# Redesigning a nanobody against an LRR domain protein

The target is an LRR domain containing protein from Cannabaceae.

Target sequence: MLHIGGQIPTFTRLTDEPLKHIKYLPNSTYIHLYQAYDGEQQHFEEDGFQTLKELLLGKLDGLKVVKIDRGALQLLEEFEVEDCLLMQEIPSNIEQLPSLKSLQIKDMPREFMAGLQPNTGSNYSKIKHITSVAIQ

Starting nanobody, numbered sequentially along the chain: EVQLVESGGGLVQAGGSLRLSCAASGFDFGYNRMTWYRQAPGKEREWVAAITSGGRTKYADSVKGRFTISRDNSKNTVYLQMNSLKPEDTAVYYCNVRLPNDSFSLEDYWGQGTQVTVSS

Predicted complex (target, then binder):
């Protein structure tokens, strides 16, 4: 299921880097991808996705990495990742997202979850400043 | 209607082997990850193994090296080959598929389960 823009739910099967063609769409405020992308990487390119407020990624079986370039996702307020079997780490630049206030992490691999443990997780410092973090 | 039917469970001595099957219908089998879970008496349901549509596999540490998940897309069937069975593998084994729904969430579908009992 793919849901873009904020009004109309759609379901499509996407190939590698399909989101780079939509990053400049006017009025795009949310992207919800549930089992709609087979690629190994989601890349938010430099200065891209400037109107996006919500990004929800669920059951993306091929997804291994989310890469966020400098200046991307400047208005992103909510990021959710759920049940991405092969994804082992949060995005490297998540701590630099200036508007991010909600992070939802659900049913992620054990390695992913271990990296976010307070005081022992290698990636905990990247999320400790976020106002609302839910891990389940 | 999504239907998952497990079979192949039974009683086996420690060190033995069993092969579970799960016949699936009501969804696009070849497009979807298939997962095995198990539930021992008095315990929560536990993730065991998964196989993606492309054939990539992942296993819980407790079964890695002993269990093998596989699929046959022409028969809409997922398998769990269980070798070197231990008494702690005793559980009801469930086949699972997780599908997105129209409410922008993920929904789990389960079979009825098949009992595996490993005696010492």
């Amino acid at each position: 299921m793919l849901h873009i823009g904020g009004q109309i739910p759609t379901f499509t099967r996407l190939t590698d880097e399909p989101l780079k063609h939509i990053k400049y769409l006017p009025n795009s405020t949310y992207i919800h991808l549930y089992q709609a992308y087979d690629g190994e990487q989601q890349h938010f390119e430099e200065d891209g996705f400037q109107t996006l407020k919500e990004l929800l990624l669920g059951k993306l079986d091929g997804l291994k990495v989310v890469k966020i370039d400098r200046g991307a996702l400047q208005l992103l307020e909510e990021f959710e990742v759920e049940d991405c079997l092969l994804m082992q780490e949060i995005p490297s630049n998540i701590e630099q997202l200036p508007s991010l206030k909600s992070l939802q992490i659900k049913d992620m691999p054990r390695e992913f979850m271990a990296g976010l443990q307070p005081n022992t997780g290698s990636n905990y410092s990247k999320i400790k400043h976020i106002t609302s973090v839910a891990i389940q | 209607e999504v239907q998952l039917v497990e079979s192949g469970g039974g009683l086996v001595q420690a060190g033995g082997s069993l092969r579970l099957s799960c016949a699936a219908s009501g969804f696009d089998f070849g497009y979807n990850r298939m997962t095995w879970y198990r539930q021992a008496p008095g315990k929560e349901r536990e993730w065991v193994a998964a196989i993606t549509s492309g054939g990539r596999t992942k296993y819980a540490d407790s079964v890695k090296g002993r269990f093998t998940i596989s699929r046959d897309n022409s028969k809409n069937t997922v398998y769990l080959q269980m070798n070197s069975l231990k008494p702690e593998d005793t559980a009801v084994y469930y086949c699972n598929v997780r599908l997105p729904n129209d409410s922008f969430s993920l929904e789990d579908y389960w079979g009825q389960g098949t009992q595996v009992t490993v005696s010492s």

All structures and outcomes here are computed predictions, not measurements.

## Round 1: N32->I/R56->E

The modeled replacements are N32->I/R56->E, and they appear to impair binding severely. In the starting nanobody, our first reference, N32 in CDR1 hydrogen-bonds to target Q35 and K59, while R56 in CDR2 sits near the like-charged target K64.

Glutamate might ease that repulsion, but isoleucine's side chain cannot make hydrogen bonds. The variant has no reliable placement, and neither replacement can be blamed alone.

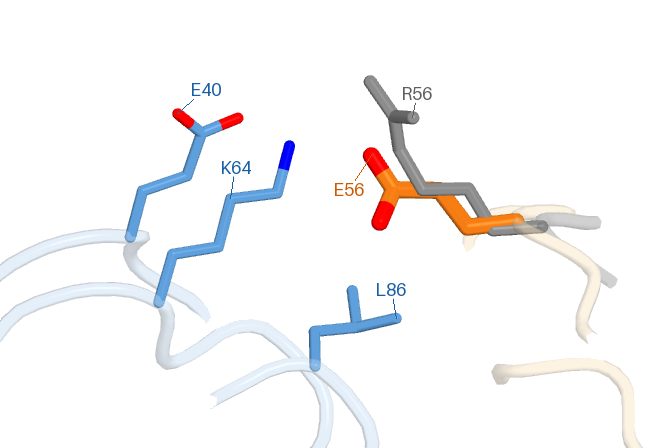
R56->E near target E40, K64 and L86, with the old side chain gray, the new one orange and target residues blue. Only one of the repeated predictions is pictured each time, with dashes for its possible hydrogen bonds; the text counts only contacts that most of the models share.

## Round 2: P100->L/F104->K

P100->L/F104->K is likely an improvement, and becomes the reference. In CDR3, L100 keeps proline's contact with target Y34 but drops Q35. F104 lay against target H3 with a backbone hydrogen bond to Y34, whereas K104 meets target M1.

Elsewhere, binder R56 gains target L86, while binder Y31 and R33 lose their packing against target Q35 and K59, respectively. More flexible side chains may suit this patch, though their contributions cannot be separated.

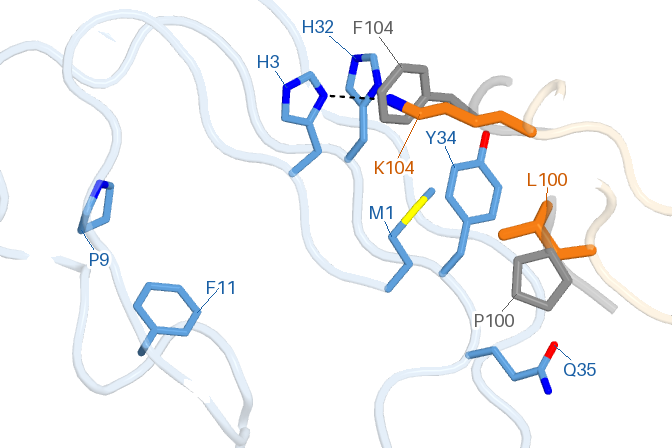
P100->L/F104->K with target M1, H3, H32, Y34 and Q35.

## Round 3: G54->K

Following G54->K, predicted binding is enhanced, and the replacement is kept. Glycine made no steady contact, but lysine reaches from CDR2 to form a salt bridge with target D38. Binder R56 also picks up target E40. Positive charge plausibly suits this acidic stretch.

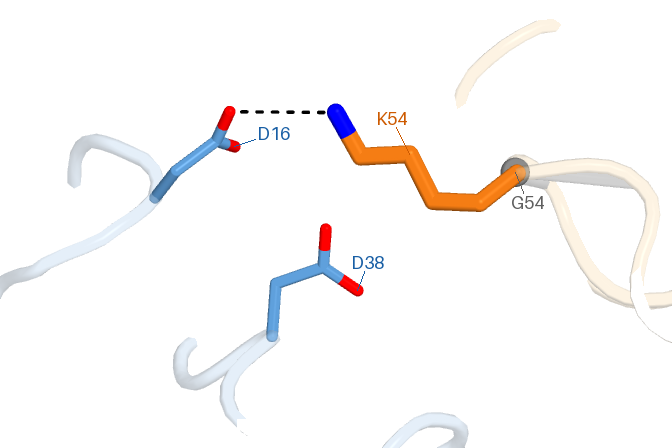
G54->K with target D16 and D38.

## Round 4: L100->I/K104->G

L100->I/K104->G is predicted to be very unfavorable for binding. In the reference, L100 rests against target Y34, and K104 now touches and hydrogen-bonds to target H3. Glycine removes that side chain, while isoleucine branches closer to the backbone than leucine. Either could explain why no convincing complex emerges.

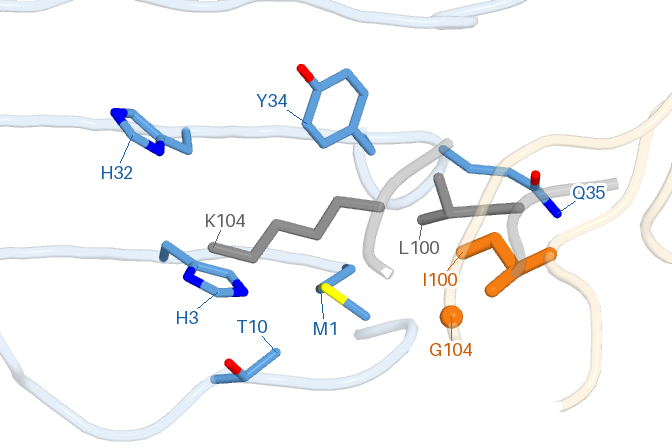
L100->I/K104->G overlaid on the reference pose, with target M1, H3, H32 and Y34.

## Round 5: T52->N/K104->I

The model says T52->N/K104->I greatly weakens the interface. Reference T52 sits against target D61, and asparagine may fit there less well. Isoleucine at binder position 104 cannot supply lysine's hydrogen-bonding group to target H3. With the variant's position uncertain, both remain guesses, and the reference stands.

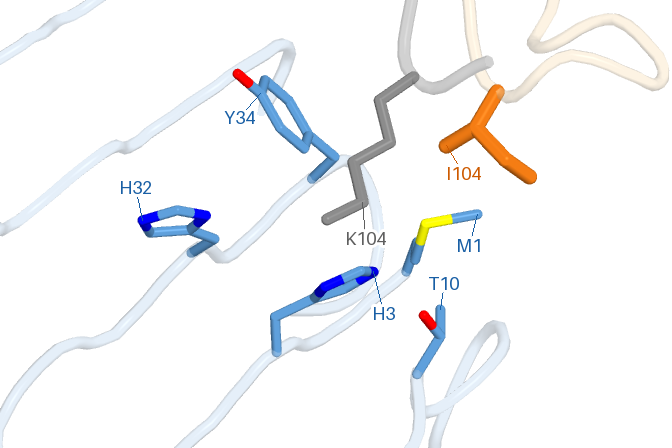
K104->I overlaid on the reference pose, with target M1, H3, H32 and Y34.

## Round 6: Y31->Q/R33->Y

Modeled next is Y31->Q/R33->Y, which appears to impair binding badly. Reference Y31 touches target R13. Binder R33 forms salt bridges with target D61 and D83, hydrogen-bonds to the D83 backbone and lies against L85.

Tyrosine offers those aspartates no positive charge, a plausible reason this discarded pair finds no clear binding position.

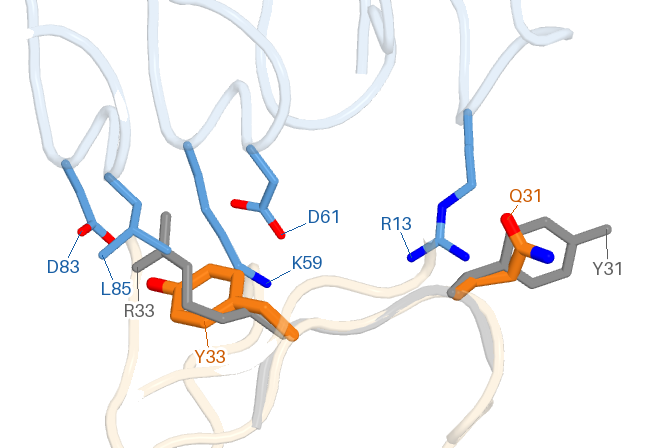
Y31->Q/R33->Y overlaid on the reference pose, with target R13, D61, D83 and L85.

## Round 7: L106->M

L106->M is likely a wash, so leucine stays. This CDR3 leucine contacts target K59 and E82, while methionine contacts Y34, G58 and K59. The longer, unbranched side chain seems to trade one fit for another of similar value.

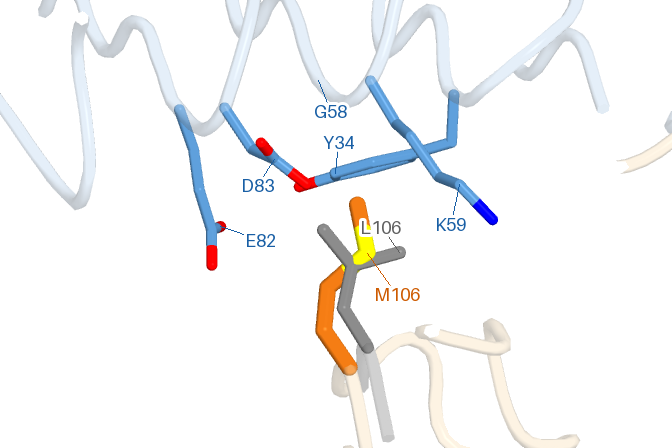
L106->M with target Y34, G58, K59, E82 and D83.

## Round 8: Y31->T/R56->I/L106->M

Following Y31->T/R56->I/L106->M, computed binding improves, and all three enter the reference. T31 gives up tyrosine's contact with target R13. I56 still touches target L86, shedding both arginine's salt bridge to E40 and its repulsion from K64. M106 now spans target Y34, G58, K59 and E82.

The nanobody also shifts: its K104 gains target Y34, and its K54 stops packing against target D38. Methionine alone was neutral, so the gain probably involves the other replacements or the combination.

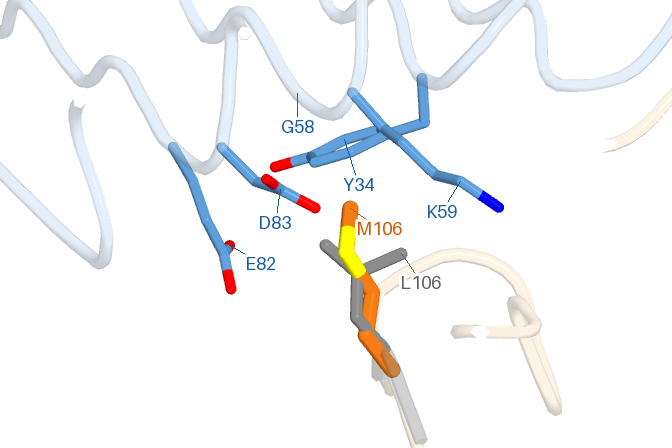
L106->M with target Y34, G58, K59, E82 and D83.

## Round 9: R33->H

R33->H is strongly unfavorable for predicted binding, and is dropped. This replacement alone leaves the nanobody without a dependable placement. Histidine is shorter than arginine and mostly uncharged, so it probably cannot bridge target D61 and D83. Losing R33 could therefore have been enough to explain round 6.

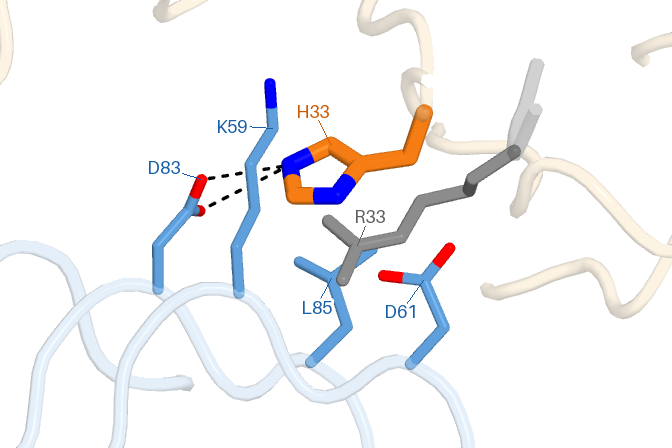
R33->H with target K59, D61, D83 and L85.

## Round 10: G30->S

The model says G30->S leaves the interface about as strong as before. Neither residue at this CDR1 position makes steady contact with the target. Binder K104 loses target Y34 at little apparent cost, and the reference keeps glycine.

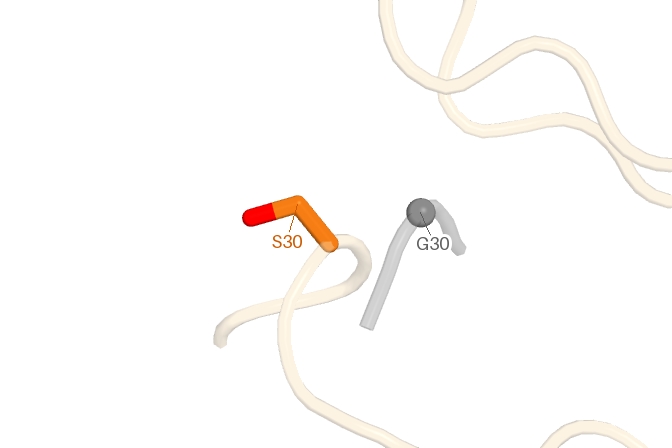
G30->S, with no target residue close enough to draw.

## Round 11: R33->K/K104->Y

When R33->K/K104->Y is modeled, binding appears to suffer heavily, with no trustworthy complex. Lysine keeps R33's charge but lacks its broad guanidinium group, which may be needed to engage target D61 and D83 together. However, tyrosine also replaces K104 beside target Y34, so this rejected pair does not isolate the effect of K33.

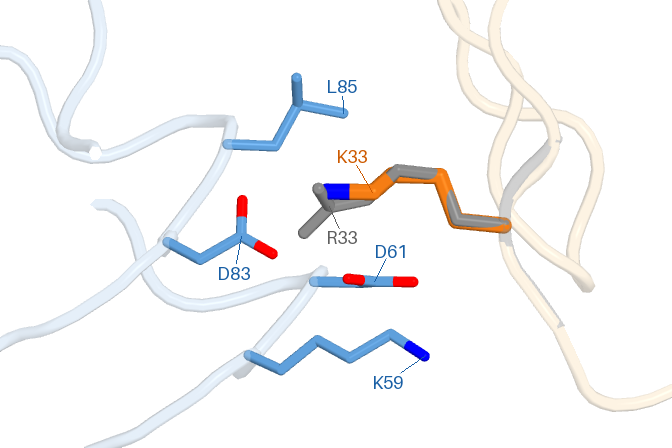
R33->K overlaid on the reference pose, with target K59, D61, D83 and L85.

## Round 12: G55->D

G55->D likely makes little difference, and is not kept. Like glycine, aspartate finds no steady partner on the target from this CDR2 position. Binder K104 again loses target Y34, suggesting that this contact is dispensable.

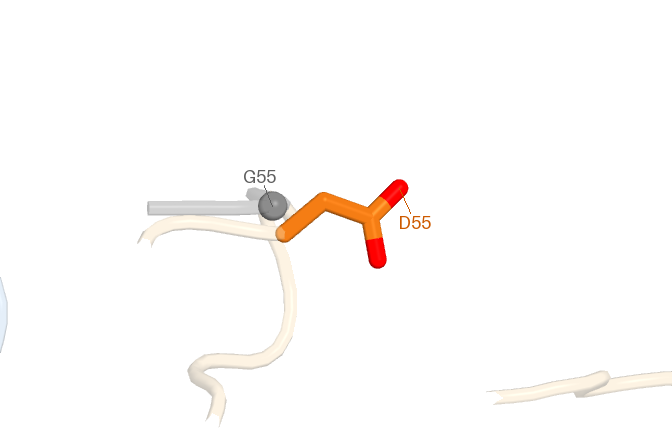
G55->D, with no target residue close enough to draw.

## Round 13: R98->Q/S103->T

Following R98->Q/S103->T, predicted binding falls sharply, and the reference stands. In CDR3, R98 forms salt bridges with target D83 and D107, plus a backbone hydrogen bond to K59. Binder S103 has no steady contact. The variant cannot be placed reliably, and the lost charge is the likelier cause, though it is not tested alone.

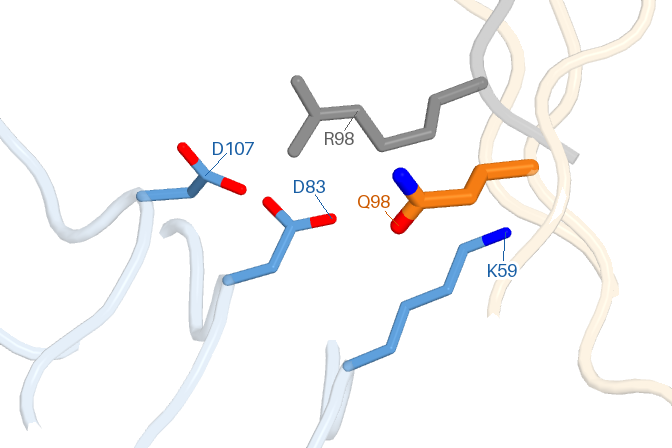
R98->Q with target K59, D83 and D107.

## Round 14: R33->S/T52->S

R33->S/T52->S is computed to be highly unfavorable, and is set aside. Both reference residues touch target D61. Serine removes the charge and reach of R33 and trims a methyl group from T52. No convincing complex results, as with the other variants lacking R33.

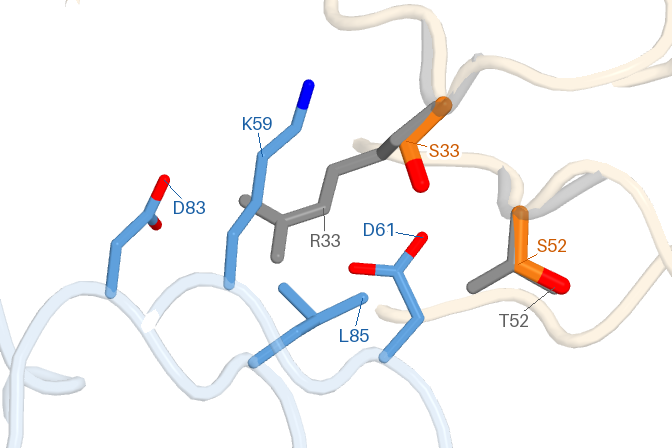
R33->S/T52->S overlaid on the reference pose, with target K59, D61, D83 and L85.

## Round 15: S103->D/E107->T

The model says S103->D/E107->T strengthens the interface, and the pair joins the reference. Neither CDR3 position steadily touches the target before or after, so their own contacts do not explain the gain. Binder K104 does pick up target H32, which may reflect a change in how the loop sits.

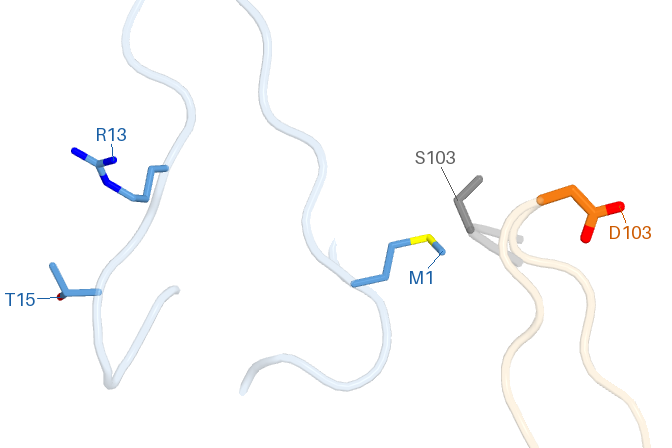
S103->D with target M1, R13 and T15.

## Round 16: R98->Q/L99->F

Here R98->Q/L99->F is modeled, and it appears to impair binding greatly. Glutamine again cannot form salt bridges with target D83 and D107. Reference L99 only grazes target K59, although a bulkier phenylalanine could disturb the loop. The variant's placement is unresolved, and it is dropped.

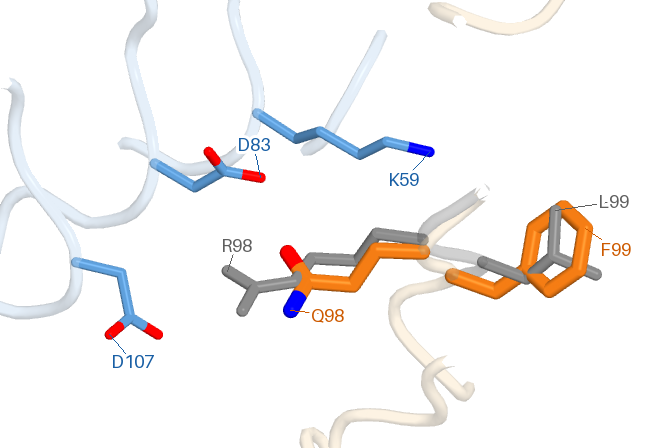
R98->Q/L99->F overlaid on the reference pose, with target K59, D83 and D107.

## Round 17: T31->Y/R98->Y/M106->L

T31->Y/R98->Y/M106->L is likely a major setback, with no credible complex. Reference T31 now has a backbone hydrogen bond to target Q35, and M106 covers the patch around target K59. Both revert to residues that earlier references tolerated, so suspicion falls mainly on placing uncharged Y98 where arginine met target D83 and D107.

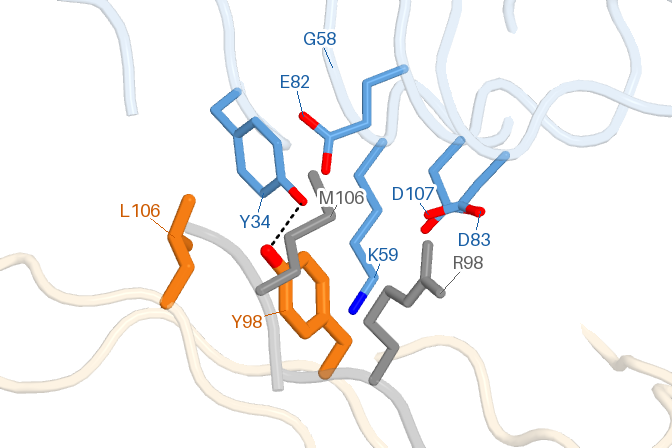
R98->Y/M106->L with target Y34, G58, K59, E82, D83 and D107.

## What this target wants

The best design comes from round 15 and is predicted to bind far better than the start. It carries Y31->T/G54->K/R56->I/P100->L/S103->D/F104->K/L106->M/E107->T.

Final sequence: EVQLVESGGGLVQAGGSLRLSCAASGFDFGTNRMTWYRQAPGKEREWVAAITSKGITKYADSVKGRFTISRDNSKNTVYLQMNSLKPEDTAVYYCNVRLLNDDKSMTDYWGQGTQVTVSS

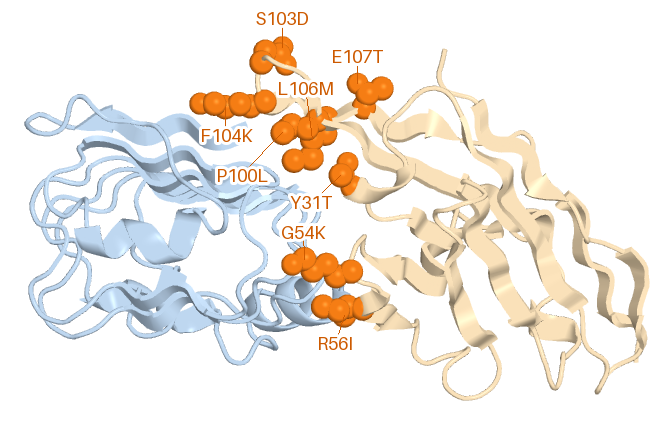
The final complex, with the target pale blue, the binder pale orange and side chains that differ from the start as orange spheres.

Above all, the predictions favor arginines at binder positions 33 and 98, facing the target's acidic loop residues D61, D83 and D107. Every variant lacking either fares far worse, although only R33 is replaced alone. Around them, binder N32 hydrogen-bonds to target Q35 and K59, binder T52 meets target D61, and binder K58 pairs with target E111.

Along the target's strands, the predictions favor flexible nonpolar side chains, binder L100 and M106, against target Y34. They also favor a long hydrogen-bond donor, binder K104, which ends up bonded to target H3 and H32. Nonpolar binder A50 and I56 cover target L85 and L86, while binder positions 30 and 55 tolerate the replacements tried.

The changes to avoid are losing either arginine and, less certainly, stripping the hydrogen-bonding groups from binder N32 or K104.